Q: The target is an ANR family transcriptional regulator from Pasteurellaceae: MNKNINNFNRFKYYSEQAAKNERCGELQDAKEQWAIAELNAPGVKNREWCKYRAKFCERVLSKPF

The starting binder is a nanobody, numbered sequentially along its chain: DVQLVESGGGSVQAGGSLRLSCAASGKGFTILKMGWFRQAPGKEREGVAAGIASSGRTYYADSVKGRFTVSLDNAENTVYLQMNSLKPEDTALYYCAAIVTLSSGGYTTDFYQYWGQGTQVTVSS

Modelled complex:
Amino acid sequence: MNKNINNFNRFKYYSEQAAKNERCGELQDAKEQWAIAELNAPGVKNREWCKYRAKFCERVLSKPF
Amino acid sequence: DVQLVESGGGSVQAGGSLRLSCAASGKGFTILKMGWFRQAPGKEREGVAAGIASSGRTYYADSVKGRFTVSLDNAENTVYLQMNSLKPEDTALYYCAAIVTLSSGGYTTDFYQYWGQGTQVTVSS
Repeated sequence: MNKNINNFNRFKYYSEQAAKNERCGELQDAKEQWAIAELNAPGVKNREWCKYRAKFCERVLSKPF
Repeated sequence: DVQLVESGGGSVQAGGSLRLSCAASGKGFTILKMGWFRQAPGKEREGVAAGIASSGRTYYADSVKGRFTVSLDNAENTVYLQMNSLKPEDTALYYCAAIVTLSSGGYTTDFYQYWGQGTQVTVSS
């Protein structure tokens, strides 16, 4: 419940960092930051997007081919 | 746009070795994963080996484990396949493929977007 007190947008911060890492090919870091962004997402659409991007990173990392 | 160019195919006798190379060229991309696939006549294309650019983690089909080694040179955007102890059943057209992220952005999937023309490997008994 610190969002209103701090005025810090955790969703924006972590989603932007995750996207940056994804573009740089740092998929493990990107996956972890998408998961943090998901926990802080302001609505269902943003939450599902973060989940989808984390899943993309995980599949590239873990799928044999 | 990204272009993949394979080299190193050829004919060898069983027990021999070959080294395949595949260079990715173009602008505005970062390699996420590169892989080798093969297709023998009358069969479906199958994965052979792949490598994750960021971690260096590799994957192999069960049929090639211990005989083939995939490696990536991130600085040259080049993937290699060292093929040792070759068998006649390794005879196939070998394709290089890549999963990339483009600087232009957009949604990407975990399937291979770019493919080479293929290089023939023939192993005689």

A: All structures and binding outcomes here are computed, not measured.

Q: In the binder's CDR3, D110 lies against the target's F56 and R59, forming a salt bridge with the latter, and Y112 rests on target F65. Do D110->T and Y112->E leave predicted binding better or worse than the starting baseline?

A: Far worse. The variant has no reliable modelled pose. It gives up a charge pair and puts a carboxylate where a ring met F65. Either could be costly, but their effects can't be separated here.

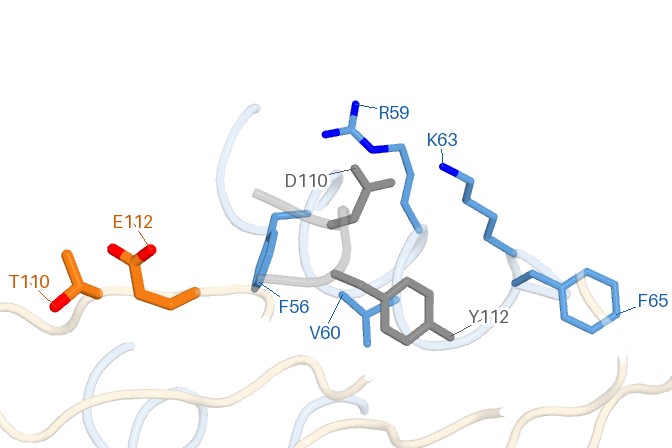
D110->T and Y112->E overlaid on the earlier pose near target F56, R59 and F65, with old side chains gray, new ones orange and target residues blue. These views use one predicted model apiece and draw its polar contacts as dashes; the text goes by what most predictions agree on, which may be fewer bonds.

Q: Binder T108 touches target F56 and makes a backbone hydrogen bond to R53, while T109 only grazes F56. Is T108->I with T109->I a predicted improvement or a regression?

A: A regression. I108 keeps no consistent contact and I109 only brushes target Y52 and F56, though binder Y107 gains target A19. Two bulkier, hydrophobic side chains may shift the loop away from its hydrogen bond.

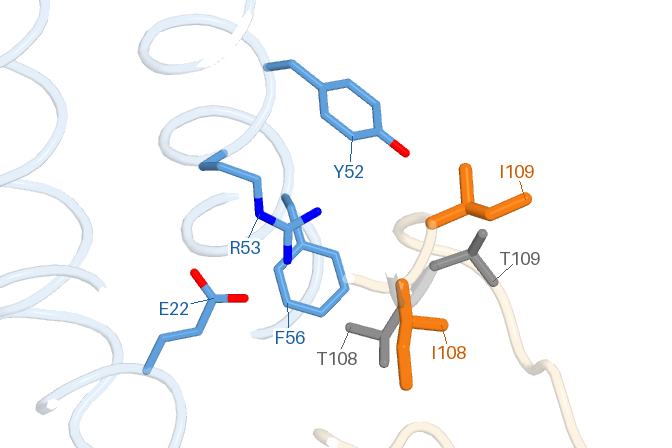
T108->I and T109->I beside target Y52, R53 and F56.

Q: Do T109->K and D110->Q, replacing the light touch on target F56 and the salt bridge to R59, raise predicted binding?

A: No, it stays about the same. Neither new residue holds a contact, and binder T108 loses its bond to R53. However, binder I99 now meets target F56, and binder F111 meets R59 and V60, so hydrophobic packing may make up the difference.

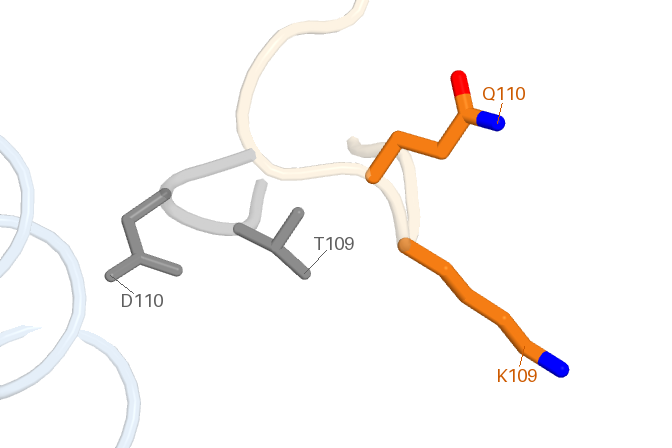
T109->K and D110->Q, with the old binder overlaid on the new pose and no target residue near enough to draw.

Q: In CDR1, binder K33 lies against target V60 and hydrogen bonds to the backbone of V60 and K63. In CDR3, T101 touches target R23. Is the binder improved by K33->R and T101->P?

A: It appears not; predicted binding worsens. R33 adds a bond to the target's P64 backbone, P101 reaches E22 as well as R23, and binder T30, I99 and L102 gain contacts. But binder L32 leaves G25, T108 loses its R53 bond and D110 leaves F56. The rearrangement seems to cost more than it brings.

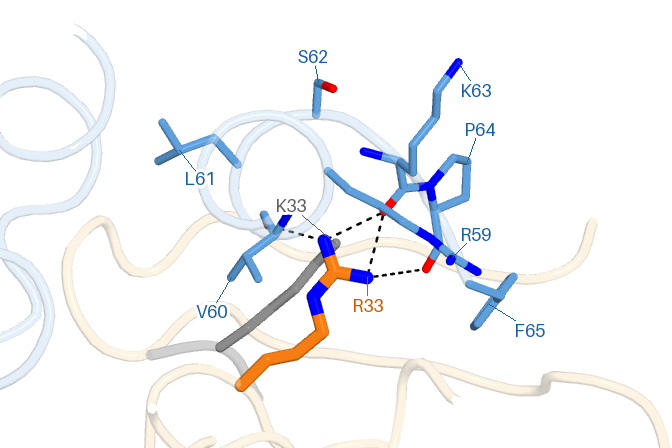
K33->R near target V60, K63 and P64.

Q: Binder T30 in CDR1 skims target R23, C24 and G25, and A50 in CDR2 skims P64 and F65. Is the variant with T30->V and A50->V expected to bind better or worse than the baseline?

A: Better, and it becomes the baseline. V30 stays peripheral, while V50 now sits against F65, although binder L32 loses target F56. Valine plausibly fills space beside the F65 ring that alanine left open, but neither mutation is seen alone.

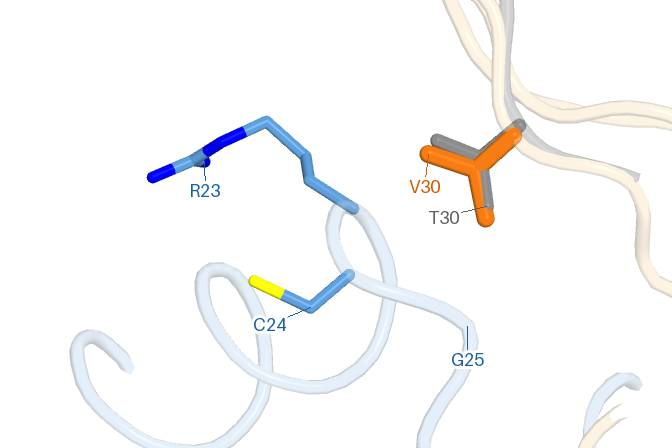
T30->V beside target R23, C24 and G25.

Q: Binder L32 in CDR1 rests on target G25 and L27, and Y107 in CDR3 on W49 and R53. For predicted binding, are L32->H and Y107->L a step forward or back?

A: A large step back. H32 keeps both neighbours, while L107 keeps R53 but loses W49. A polar ring may suit the L27 patch poorly, and leucine may be a weak substitute for an aromatic partner to the tryptophan.

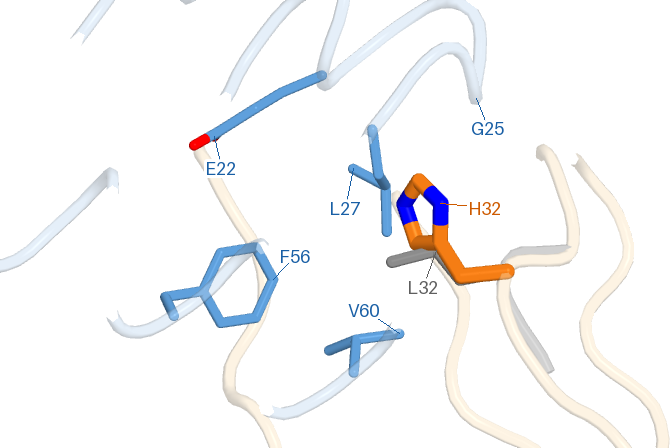
L32->H near target G25, L27 and F56.

Q: In this baseline, binder T108 touches target F56, and D110 touches F56 and pairs with both R59 and K63. Do T108->S and D110->I strengthen predicted binding?

A: No, it is roughly unchanged. I110 lies against F56 and R59 without the salt bridges. S108 touches F56 and makes the backbone bond to R53, and binder L32 regains F56. These contacts may offset the lost charge pairs, so aspartate at 110 looks replaceable.

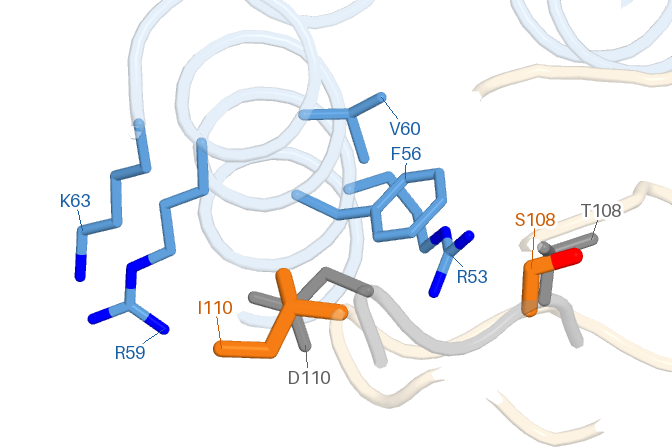
T108->S and D110->I near target R53, F56, R59 and K63.

Q: Does K33->Y improve the binder, replacing the lysine that bonds to the backbone of target V60 and K63?

A: It appears not; predicted binding falls sharply, and no convincing pose emerges. Lysine can offer a flexible, positive tip to backbone carbonyls at the end of the target's helix. A rigid, neutral ring probably can't reproduce that fit.

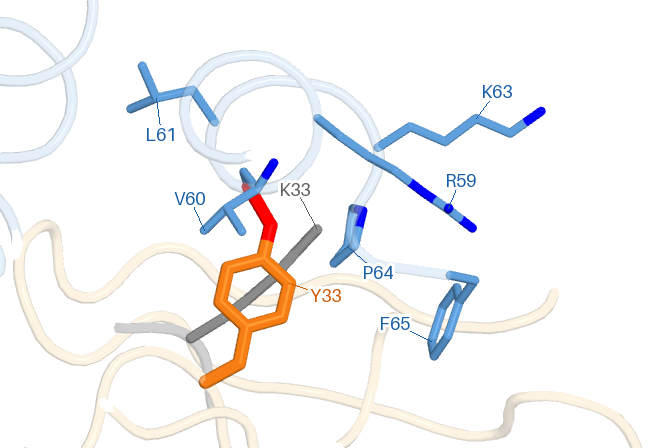
K33->Y near target V60, K63 and P64.

Q: Binder L32 sits on target G25 and L27, and S54 in CDR2 is in slight contact with G25, E26, L27 and L61. Do L32->R and S54->H make predicted binding better or worse?

A: Much worse, with no dependable pose. Both mutations bring larger, polar side chains toward the same patch around L27, so crowding or a buried charge could be responsible.

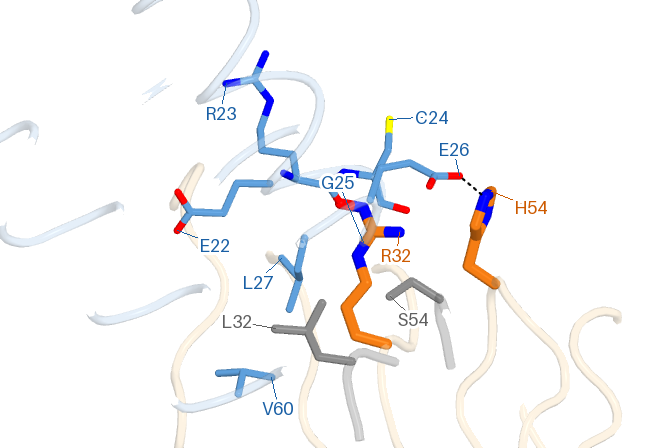
L32->R and S54->H near target G25, E26 and L27.

Q: Binder V30 grazes target R23 through G25, and V50 lies against F65. Is V30->S with V50->A a predicted improvement or a regression?

A: A large regression. S30 has no stable contact, though A50 still touches F65. Binder S54 gains a bond to the G25 backbone, while binder Y59 loses its bond to S62 and its packing on S62 and K63. The smaller side chains may let the binder settle differently, loosening its hold on the target's tail.

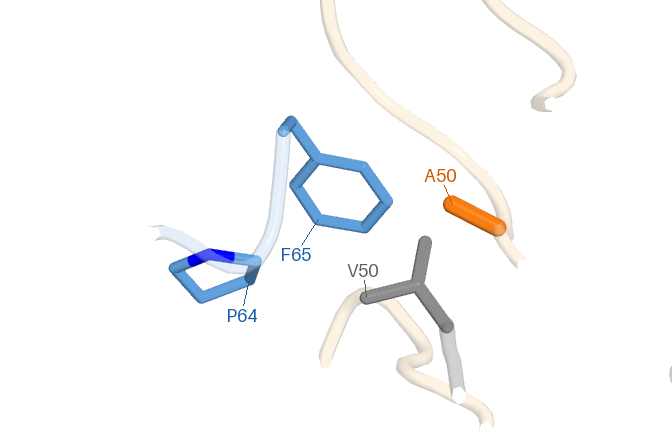
V50->A beside target P64 and F65.

Q: Binder Y107 lies against target W49 and R53. Is Y107->H expected to bind more tightly?

A: No, predicted binding is about equal. H107 keeps W49 and lets go of R53. Since the earlier leucine variant did the reverse, a ring against W49 may be the more useful contact, although that variant also changed L32.

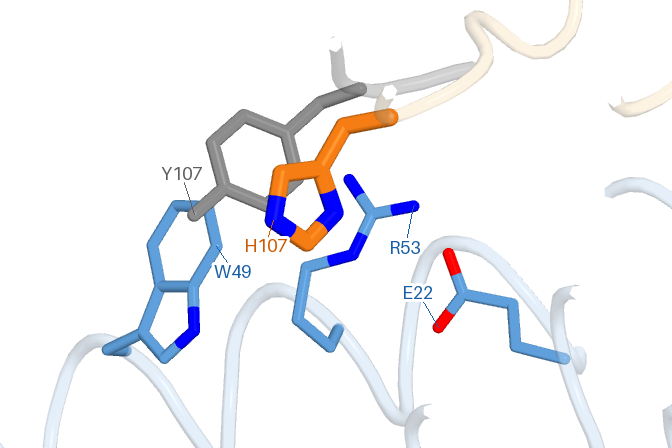
Y107->H near target E22, W49 and R53.

Q: Is the binder improved by L32->F, at the contact with target G25 and L27, together with D110->G, at the salt bridges to R59 and K63?

A: It appears not; predicted binding is far weaker, and the pose is unresolved. Phenylalanine may be too bulky for leucine's place, and glycine leaves no side chain for F56 or R59. Earlier variants tolerated losing D110, which casts some suspicion on F32 without isolating it.

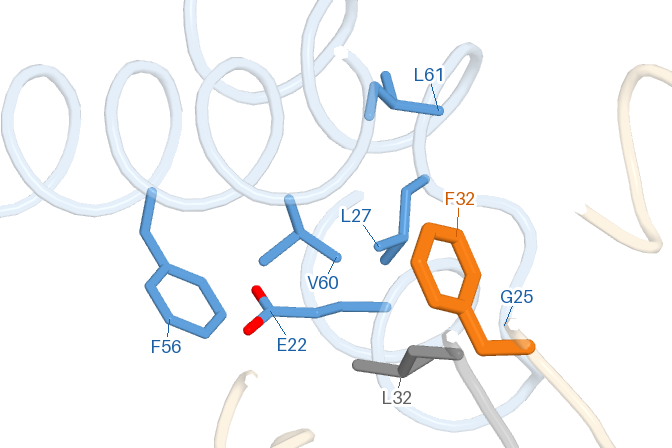
L32->F near target G25, L27 and F56.

Q: Take L32->R alone, again at the contact with target G25 and L27. Is predicted binding better or worse?

A: Far worse, with no trustworthy pose. Arginine is therefore damaging enough without S54->H. The likely reason is that a long, charged side chain fits poorly in a snug, largely nonpolar site.

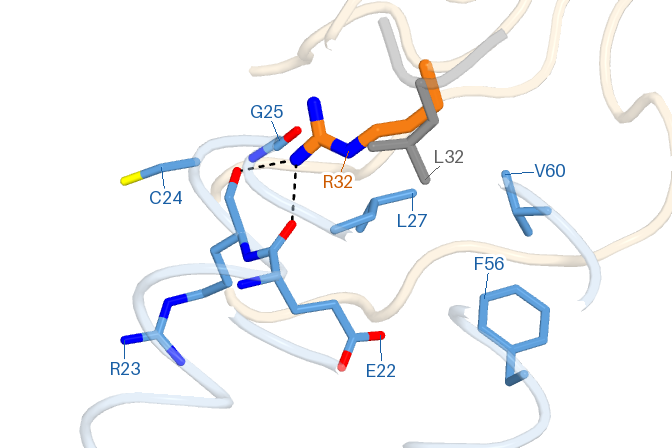
L32->R near target G25, L27 and F56.

Q: Binder V50 touches target F65, and T101 touches R23. Do V50->F and T101->Y amount to a predicted gain or loss?

A: A large loss. F50 meets P64 and F65, Y101 meets E22 and R23, and binder S54 bonds to the G25 backbone. Yet binder Y59 again loses its hold on S62 and K63. The added bulk may push the binder out of its favored position.

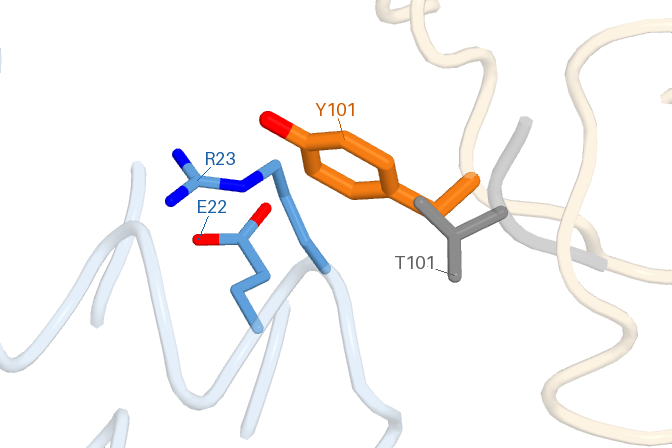
T101->Y beside target E22 and R23.

Q: Binder T109 makes only glancing contact with target F56. Does T109->G raise predicted binding?

A: Yes, it goes up, and this variant is the new baseline. G109 still only grazes F56, but binder L32 regains its packing there. The contacts at 109 don't explain the gain; dropping a branched side chain may let CDR3 settle more comfortably.

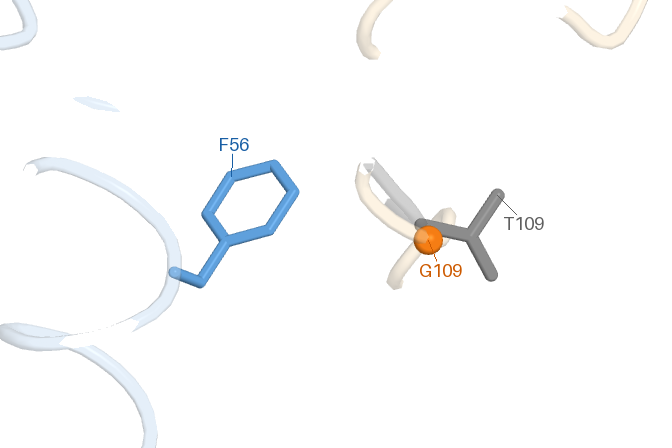
T109->G beside target F56.

Q: Is the binder improved by T101->D, where threonine rests on target R23?

A: It appears not; predicted binding drops steeply. Instead of pairing with R23, D101 ends up against target E22, and binder L32 loses G25. Repulsion between the two carboxylates is the likely cause.

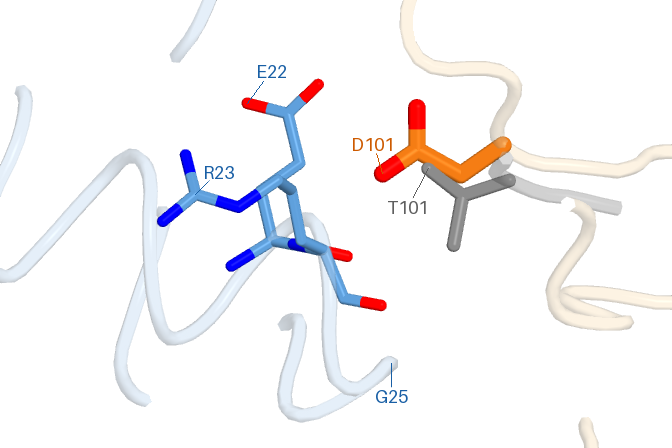
T101->D near target E22, R23 and G25.

Q: Binder Y59 in CDR2 bonds to the backbone of target L61 and S62 and lies along S62, K63 and P64. S103 in CDR3 just brushes R23. Do Y59->G and S103->L leave predicted binding better or worse?

A: Worse. G59 only skims P64 and F65, while L103 settles against R23. That new contact probably can't repay the loss of tyrosine's broad ring and hydrogen bonds.

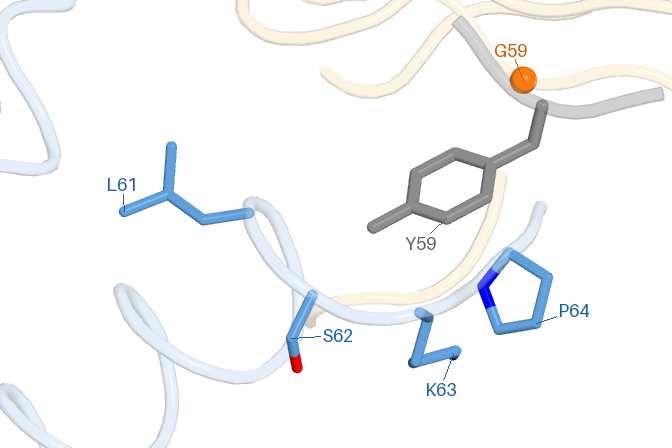
Y59->G near target L61, S62, K63 and P64.

Q: Binder I52 in CDR2 touches target L61, and G109 grazes F56. Is I52->V with G109->D a predicted improvement or a regression?

A: An improvement, and both mutations enter the baseline. V52 keeps L61, and D109 forms a salt bridge with target R59. Binder Y107 gains target E22, while framework F37 loses F65. A second acid beside R59 is a plausible source of the gain, though V52 may contribute.

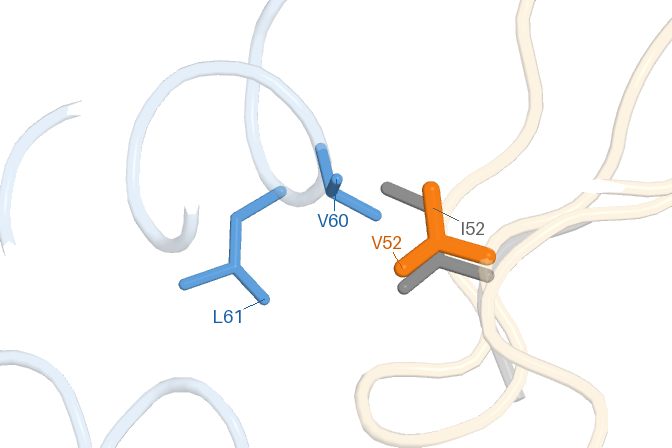
I52->V beside target V60 and L61.

Q: Binder V30 skims target R23 through G25, and D109 pairs with R59. Do V30->T and D109->T increase predicted binding?

A: No, it declines, so the baseline stands. T30 makes the same light contacts as valine, T109 merely brushes F56, and binder T108 gains packing on F56. The lost salt bridge is the clearest explanation, but position 30 changes too.

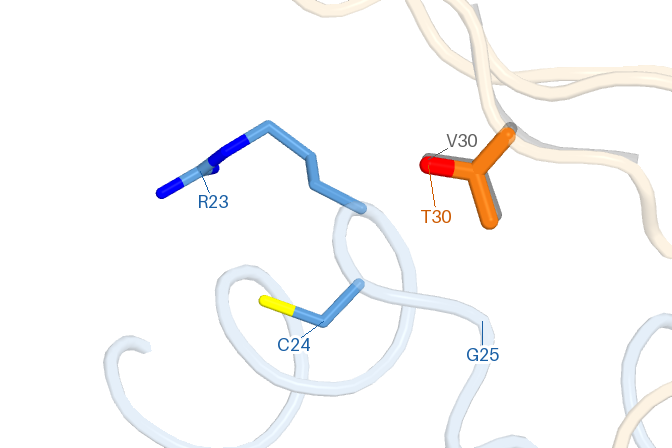
V30->T beside target R23, C24 and G25.

Q: Which design comes out best overall?

A: The one carrying T30->V, A50->V, I52->V and T109->D, with a confidently modelled interface and far better predicted binding than the start: DVQLVESGGGSVQAGGSLRLSCAASGKGFVILKMGWFRQAPGKEREGVAVGVASSGRTYYADSVKGRFTVSLDNAENTVYLQMNSLKPEDTALYYCAAIVTLSSGGYTDDFYQYWGQGTQVTVSS

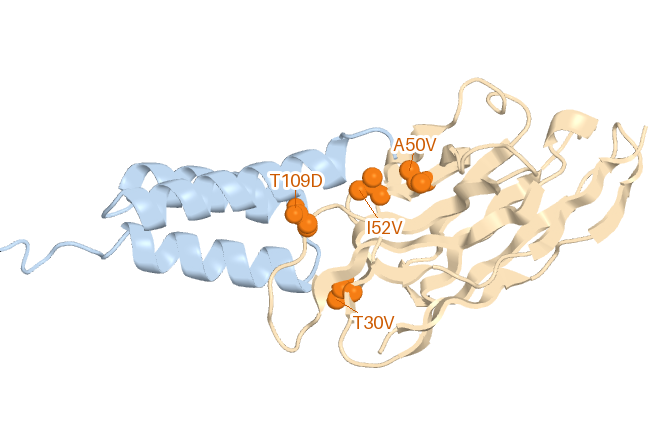
The final complex, with the target pale blue, the binder pale orange and side chains that differ from the start as orange spheres.

Q: What does this target want from a binder?

A: The predictions favor leucine at binder position 32, against target G25, L27 and F56, and lysine at 33, bonding to the V60 and K63 backbone. In CDR2 they favor valines at 50 and 52, against F65 and L61, and tyrosine at 59 along L61 through P64. Valine at 30 accompanies the best designs but makes little contact.

In CDR3, they favor a small, neutral residue at 101 by R23, a ring at 107 against W49, a loop shape that lets the backbone at 108 bond to R53, and tyrosine at 112 on F65. Acids at 109 and 110 suit the target's R59, with 110 also reaching K63, although other packing can apparently stand in for D110.

The clearest things to avoid are arginine at 32, tyrosine at 33 and aspartate at 101, near target E22. Rings at 32, 50 or 101 also fare badly in the predictions, though only in paired mutations. Extra contacts seem to be of little use when they displace the existing ones.